Nanobody recognition of bacterioferritin

The target is bacterial bacterioferritin, with this sequence: MKITKKKLIEELNKDLEWEYAAAVQYVQHAAAISGPQYDSIQKELIIHSQEEMQHAVMLSEQIDFLGGVPTIDVEKRAISSTPREMLKQDLWGEDNAITRYKERIAQAEALQEYGLRRILEDILIQEEEHKRDIANALDSK

The starting nanobody, numbered sequentially along its chain, is: QVQLQESGGGLVQAGGSLRLSCAASGNISSSDPMGWYRQAPGKEREFVAAIYYGDLTNYADSVKGRFTISRDNAKNTVYLQMNSLKPEDTAVYYCASNFGTYWGQGTQVTVSS

Folding the sequences together gives this model.
Amino acid sequence: MKITKKKLIEELNKDLEWEYAAAVQYVQHAAAISGPQYDSIQKELIIHSQEEMQHAVMLSEQIDFLGGVPTIDVEKRAISSTPREMLKQDLWGEDNAITRYKERIAQAEALQEYGLRRILEDILIQEEEHKRDIANALDSK
Amino acid sequence: QVQLQESGGGLVQAGGSLRLSCAASGNISSSDPMGWYRQAPGKEREFVAAIYYGDLTNYADSVKGRFTISRDNAKNTVYLQMNSLKPEDTAVYYCASNFGTYWGQGTQVTVSS
């Protein structure tokens, strides 16, 4: 797919909306998840929320540097009723993020935006760590 | 509220093809993730394919190259084109949206040898 700088900024802003949504969802899940078997993952969800907000700062700075306006919009999330459904929702959310950032990295490279590419790779590494944490809590790999 | 209805399941011989459809209604948008999961008897539900904003897709390793997910945003419908079907693809296939918040009732796919 051919990408323009303007389109890349639009895609990054969508990524930013998802980062805000992920941060909010992890806060809600960390507060709502219950049961002694979930104590360890509960603490990780708090950390995940903070890391998603760090991603939002990184994306916002890059969008501004590229001449765009960082969005303040937040993507929709739905509330799950059980701990396992919360974690399945989180796992699918991390797969969404991983899929998006792989495409974004390719787009950044195609436009020779190597600084942006490195930042996106750092974010991708953390999203993959989030996926591992959640999959281990679901006893899934 | 989102409501999902699958169709297109059935019996097919190994090597054959099927196309599943999932019509979505209610408060859903083209940015909402949609996907397919499947559950074989005695097994847990497993991921098959998902489609995201910008028509980005993700597939389970077991179906890559054989299955294609696509979306018609004008119809709020997601499709799963399944080619080169194998007996191990036999399962109830579920459409899901919003990261597994909403699920369809499922459609049976049976692949005979």

Every structure and outcome here comes from computational prediction, not from measurement.

The first design edits the binder's leucine 56 to glutamine and phenylalanine 99 to leucine, for a predicted gain. In CDR2, position 56 moves from the target's Arg100 and Glu103 to its Thr99. In CDR3, the smaller leucine keeps the ring's contacts with target Trp18, Arg77, Trp92, Gly93 and Asn96, gives up Gln89, and adds a backbone hydrogen bond to Arg77. Elsewhere, the binder's Arg45 gains a backbone hydrogen bond to target Lys88, while CDR1 loses polar links to target Glu75 and Lys76. Neither edit can be credited alone, and both go forward in the running best.

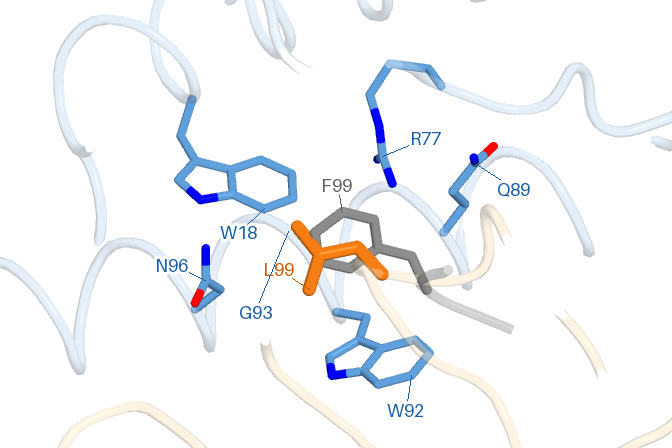
Phenylalanine 99 to leucine beside target Trp18, Arg77 and Trp92, with the old side chain gray, the new one orange and target residues blue. The close-ups each come from a single predicted structure, whose polar contacts are dashed; the text follows the consensus of the predictions, so the two can differ.

Editing tyrosine 52 to phenylalanine and tyrosine 102 to histidine brings a large predicted loss, with no reliable binding pose. The binder's Tyr52 hydrogen-bonds to target Trp92 and rests against Trp92, Asp95, Asn96 and Thr99, whereas its Tyr102 only grazes target Lys76. Phenylalanine keeps the ring but lacks the hydroxyl, a plausible cost, although the histidine may also contribute.

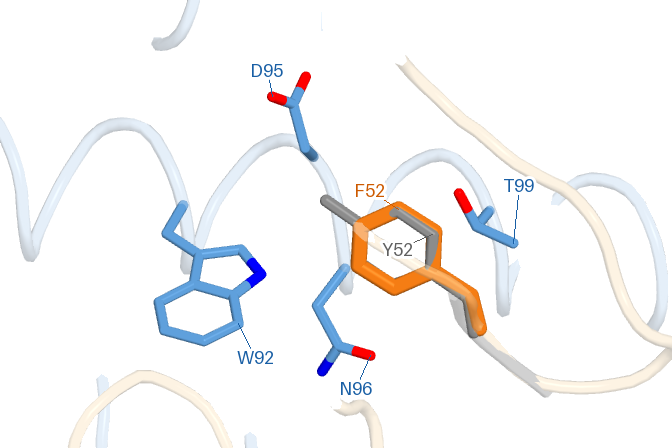
Tyrosine 52 to phenylalanine, overlaid on the earlier pose near target Trp92, Asp95, Asn96 and Thr99.

With tyrosine 53 to aspartate and threonine 101 to arginine, computed binding is essentially unchanged. The binder's Tyr53 lies against target Glu11 and Glu103 and hydrogen-bonds to Gln107. Aspartate instead forms a salt bridge with target Arg100, but sits near the like charge of Glu11. The binder's new Arg101 still touches target Lys76, without threonine's hydrogen bonds to the Lys76 backbone and Arg77. The new attraction may offset these costs, and the running best stands.

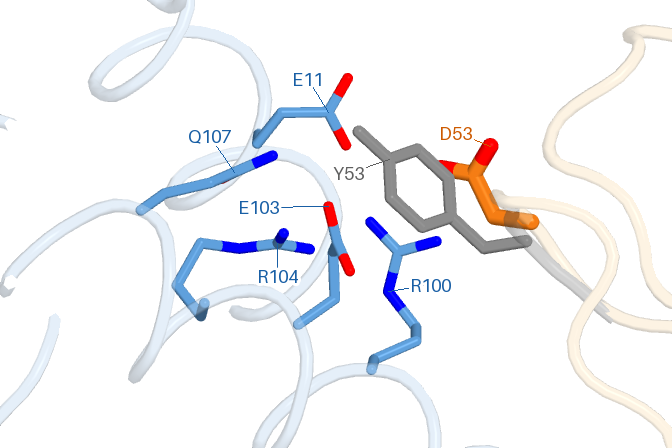
Tyrosine 53 to aspartate among target Glu11, Arg100, Glu103 and Gln107.

The next design combines tyrosine 52 to phenylalanine with leucine 99 to phenylalanine, and computed binding goes down sharply. No dependable pose emerges. Both binder positions normally touch target Trp92 and Asn96, so the edits disturb one patch twice. Since the starting design accommodates Phe99, that ring cannot be simply too big for the site.

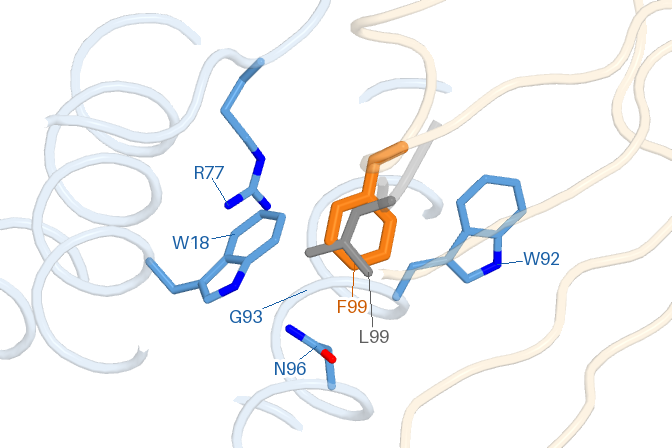
Leucine 99 to phenylalanine near target Trp18, Arg77, Trp92 and Asn96.

Tyrosine 52 to glycine with leucine 99 to asparagine gives a large predicted loss, and the complex cannot be placed with confidence. Glycine removes the whole side chain that spans target Trp92 to Thr99, while asparagine offers a short polar group where leucine met target Trp18 and Trp92. Too little may remain to cover these broad aromatic surfaces.

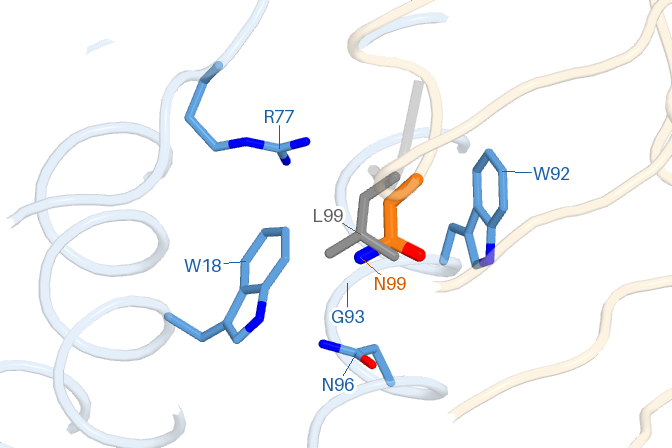
Leucine 99 to asparagine, superimposed on the earlier pose beside target Trp18, Arg77 and Trp92.

Computed binding goes down with tyrosine 52 to phenylalanine and leucine 99 to isoleucine, though a pose survives. The binder's Phe52 keeps all four of tyrosine's neighbors but loses the hydrogen bond to target Trp92. Its Ile99 still meets the target's tryptophans, while its packing and backbone hydrogen bond shift from target Arg77 to Gln89. Binder Pro33 adds contacts with target Trp92 and Asn96. All three designs with Phe52 fall behind, which suggests that the hydroxyl matters, although none tests it alone.

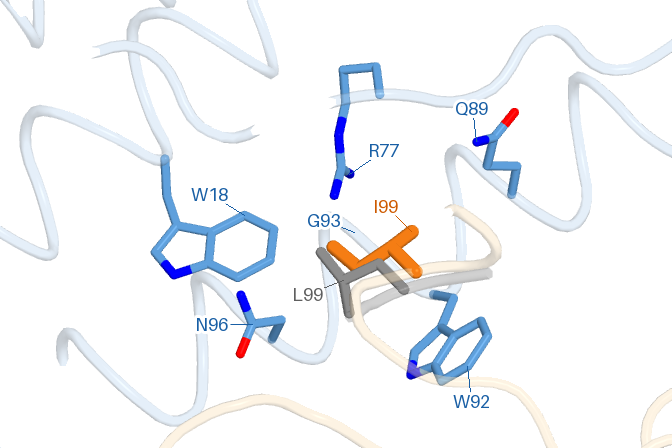
Leucine 99 to isoleucine among target Trp18, Arg77, Gln89 and Trp92.

Editing asparagine 98 to aspartate and threonine 101 to glycine produces a large predicted loss and leaves the pose uncertain. Both CDR3 residues hold a target loop, Asn98 through a backbone hydrogen bond to Arg77, and Thr101 through hydrogen bonds to Arg77 and the Lys76 backbone. The earlier arginine design lost threonine's bonds without a net penalty, so their removal is an incomplete explanation. Glycine may loosen CDR3, or aspartate may be repelled by the target's nearby Glu75.

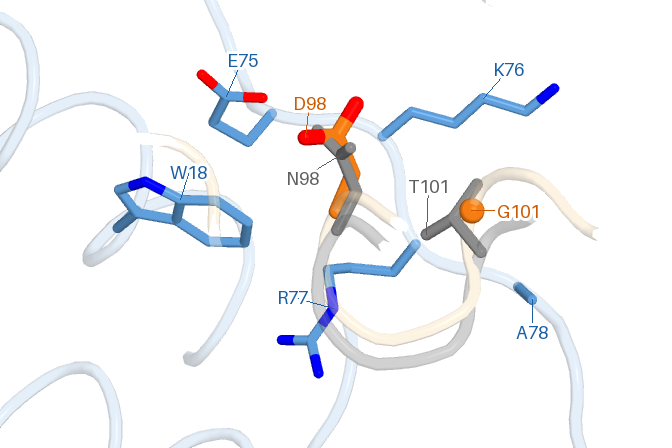
Asparagine 98 to aspartate and threonine 101 to glycine beside target Glu75, Lys76 and Arg77.

Proline 33 to alanine, made alone, results in a predicted loss. The binder's proline, in CDR1, rests on target Trp18, whereas alanine leaves it and only brushes target Asn96. The binder's Leu99 also stops packing against target Arg77. Proline restricts the backbone and presents a small nonpolar ring that pairs well with aromatics, so it probably supplies both a contact and a loop shape.

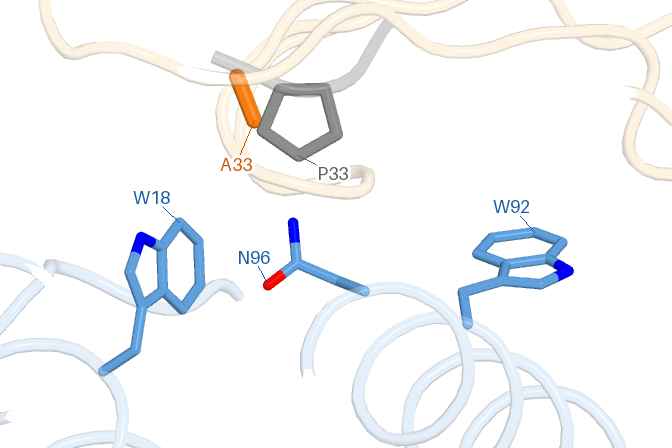
Proline 33 to alanine near target Trp18, Trp92 and Asn96.

When aspartate 55 to glycine accompanies leucine 99 to phenylalanine, computed binding goes down steeply and no convincing pose is found. The binder's Asp55 has no consistent target contact, so any effect of its removal may be indirect, through the shape of CDR2. Phenylalanine again replaces the leucine lying against target Trp18, Arg77 and Trp92, but the contacts do not explain so large a drop.

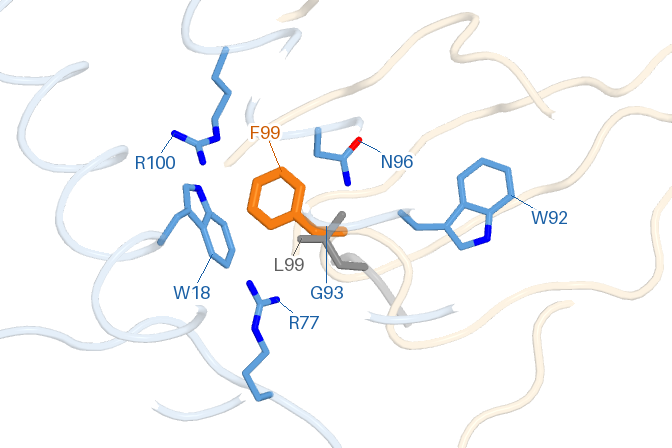
Leucine 99 to phenylalanine among target Trp18, Arg77, Trp92 and Asn96.

Proline 33 to serine and tyrosine 102 to aspartate together cause a large predicted loss, with the pose unresolved. Serine, like alanine, lacks the ring that meets target Trp18. The binder's Tyr102 hardly reaches target Lys76, yet both designs that replace it lose their pose. It might support CDR3 from within, though each also carries another suspect edit.

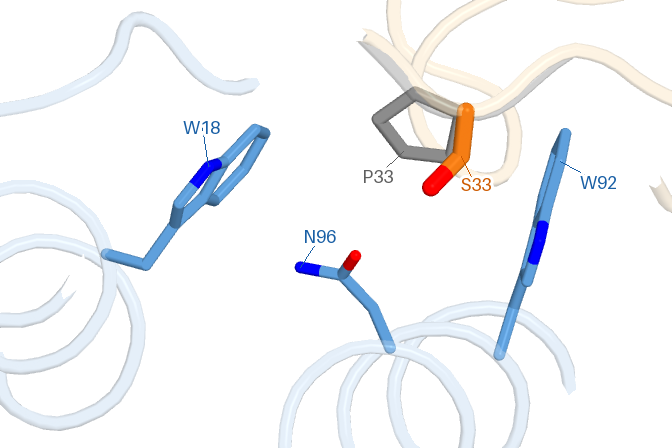
Proline 33 to serine, overlaid on the earlier pose near target Trp18, Trp92 and Asn96.

For alanine 50 to valine with leucine 99 to arginine, the predicted loss is large, and no trustworthy pose remains. The binder's Ala50 touches target Trp92, where a branched side chain may crowd the ring. Arginine at binder position 99 would bring a positive charge beside the target's Arg77. Crowding, repulsion or both could be responsible.

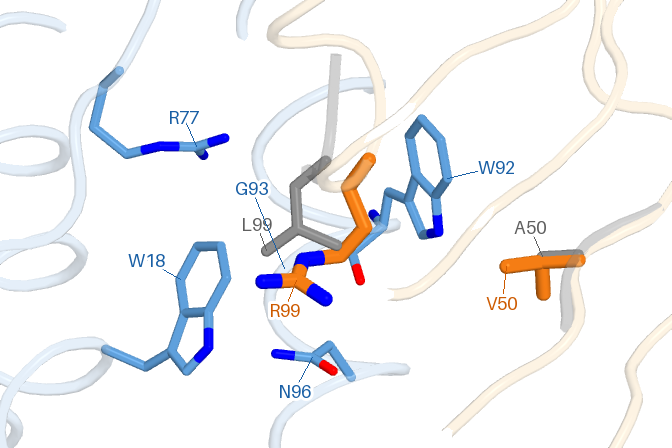
Leucine 99 to arginine and alanine 50 to valine, placed on the earlier pose around target Trp18, Arg77 and Trp92.

Computed binding goes down heavily after alanine 96 to lysine and glycine 100 to valine, with no well-defined pose. The binder's Ala96 sits against target Trp92, and its Gly100 skims target Ala78 and Trp92. Both replacements add bulk beside that tryptophan, and valine also limits the backbone angles available to CDR3. The small originals probably leave room for the ring.

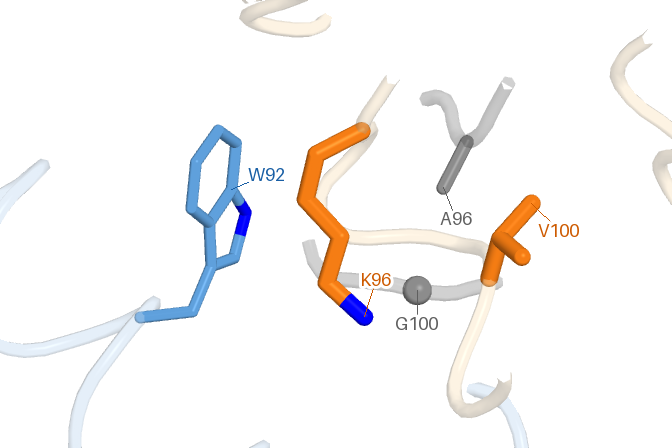
Alanine 96 to lysine and glycine 100 to valine beside target Trp92.

Tyrosine 52 to arginine, paired with tyrosine 53 to lysine, leads to a large predicted loss and no credible pose. Two CDR2 rings become flexible, positive side chains. The target offers acidic partners near both, Asp95 at binder position 52 and Glu11 and Glu103 at position 53, but charge pairing may not replace the fit of Tyr52 against target Trp92.

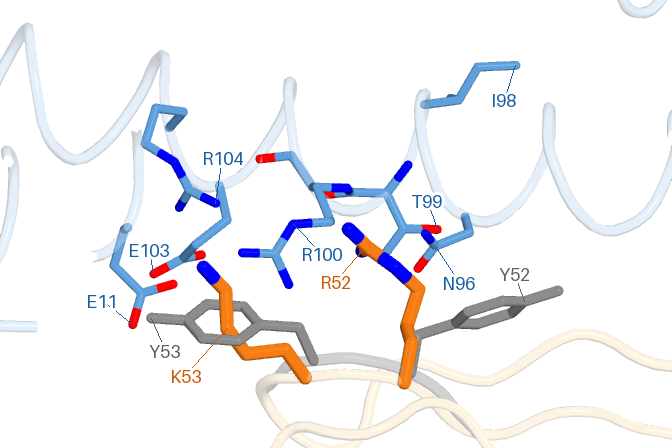
Tyrosine 52 to arginine and tyrosine 53 to lysine, overlaid on the earlier pose near target Glu11, Asn96, Thr99 and Glu103.

Methionine 34 to tyrosine, paired with tyrosine 53 to lysine, makes computed binding go up. The binder's Lys53 trades tyrosine's packing and hydrogen bond for a salt bridge with target Glu11, despite the like charge of target Lys7 nearby. Binder position 34 only grazes target Trp92 before and after, and binder Asp32 is no longer close to target Glu75, easing a possible repulsion. The salt bridge is a likely contributor, though the edits are not separated. The result also points to Arg52 as the preceding design's main liability. Both edits join the running best.

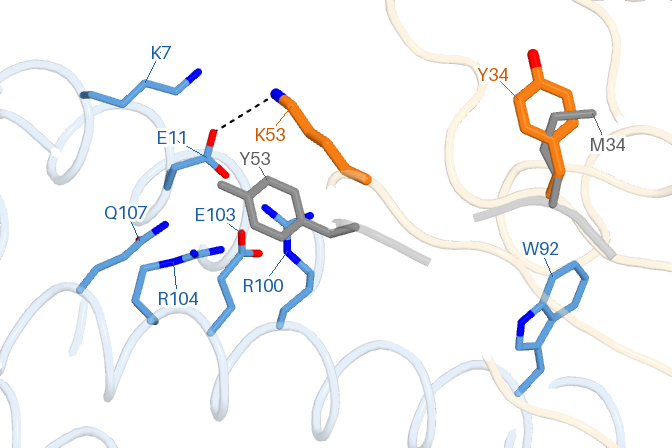
Tyrosine 53 to lysine and methionine 34 to tyrosine, with target Lys7, Glu11, Trp92 and Glu103.

A design with tyrosine 34 to glycine and serine 97 to tyrosine shows a predicted loss. Binder position 34 keeps its marginal contact with target Trp92, while position 97 loses its own and finds no steady partner. The binder's Asn98 and Thr101 gain packing on target Trp18 and Arg77 respectively, but its Asp32 again approaches target Glu75. These contacts explain little, and the edits may instead alter the support beneath the loops.

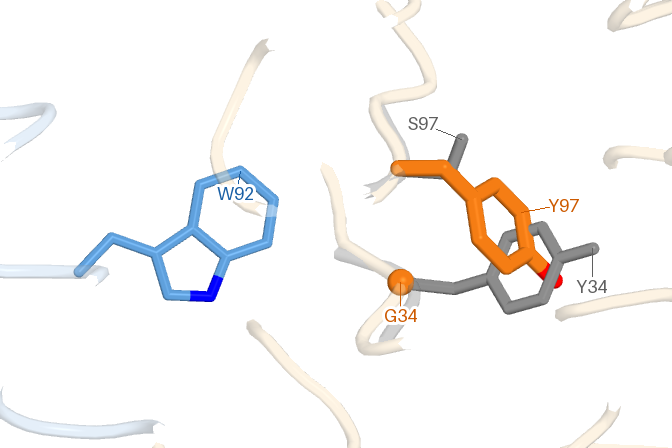
Tyrosine 34 to glycine and serine 97 to tyrosine near target Trp92.

The single edit leucine 99 to glutamate yields a predicted gain. Glutamate preserves packing against target Trp18, Trp92, Gly93 and Asn96, replaces leucine's contacts with Arg77 by a salt bridge, and adds a hydrogen bond to Asn96. The site looks hydrophobic from its tryptophans, but it has a polar rim, and glutamate seems to suit both with its short carbon stem and charged tip. Computed binding goes up even though binder Ala50 leaves target Trp92 and binder Asp32 nears target Glu75. Glu99 is carried into the running best.

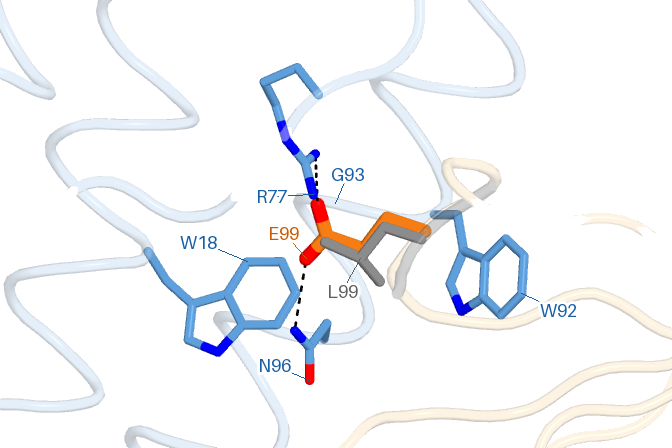
Leucine 99 to glutamate among target Trp18, Arg77, Trp92 and Asn96.

With proline 33 to tryptophan and glutamate 99 to serine, computed binding goes far down and the pose becomes unreliable. Serine cannot form the salt bridge with target Arg77 and has little surface to offer the tryptophans. At binder position 33, a bulky side chain replaces the compact proline that now touches target Trp18 and Asn96, and it may not fit. Neither edit is kept.

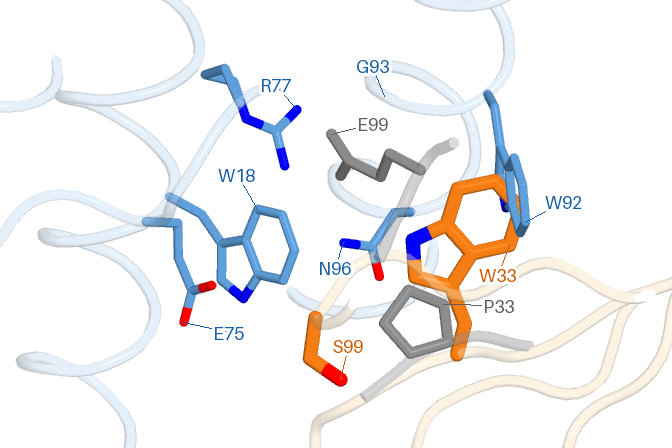
Glutamate 99 to serine and proline 33 to tryptophan, superimposed on the earlier pose near target Trp18, Arg77, Trp92 and Asn96.

The best design overall carries methionine 34 to tyrosine, tyrosine 53 to lysine, leucine 56 to glutamine and phenylalanine 99 to glutamate. Its predicted gain over the start is large, and its interface is modelled with moderate confidence. Its sequence is: QVQLQESGGGLVQAGGSLRLSCAASGNISSSDPYGWYRQAPGKEREFVAAIYKGDQTNYADSVKGRFTISRDNAKNTVYLQMNSLKPEDTAVYYCASNEGTYWGQGTQVTVSS

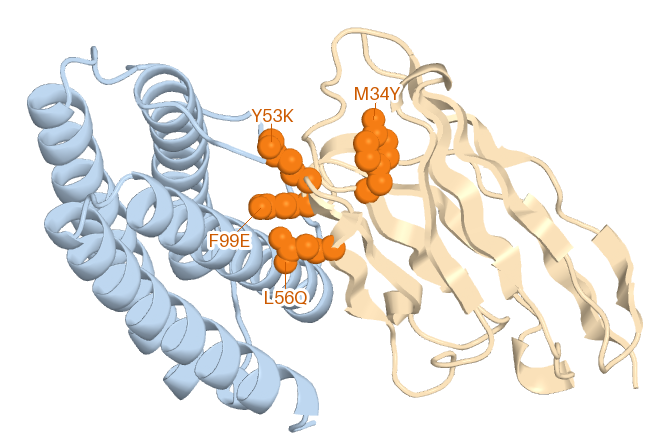
The final complex, with the target pale blue, the binder pale orange and the side chains that differ from the start as orange spheres.

The predictions favor a binder that surrounds the target's Trp92 and covers its Trp18 and Asn96. On the binder, this calls for tyrosine at 52, with both ring and hydroxyl, proline at 33, and framework Tyr37 against target Trp92. At binder position 99 they favor glutamate, which packs against the tryptophans while pairing with target Arg77 and Asn96.

Around this center, the favored binder matches the target's charges. Its Lys53 forms salt bridges with target Glu11 and Glu103 in the final model, and its framework Glu44 with target Arg84 and Lys88. Its Asn98 and Thr101 hydrogen-bond to the target loop at Arg77 and Lys76, and its Gln56 rests on target Thr99. The predictions disfavor replacing the binder's Tyr52 or Pro33. On the less certain evidence of paired edits, they also argue against added bulk at binder positions 50, 96 and 100, and against a positive or very short side chain at 99.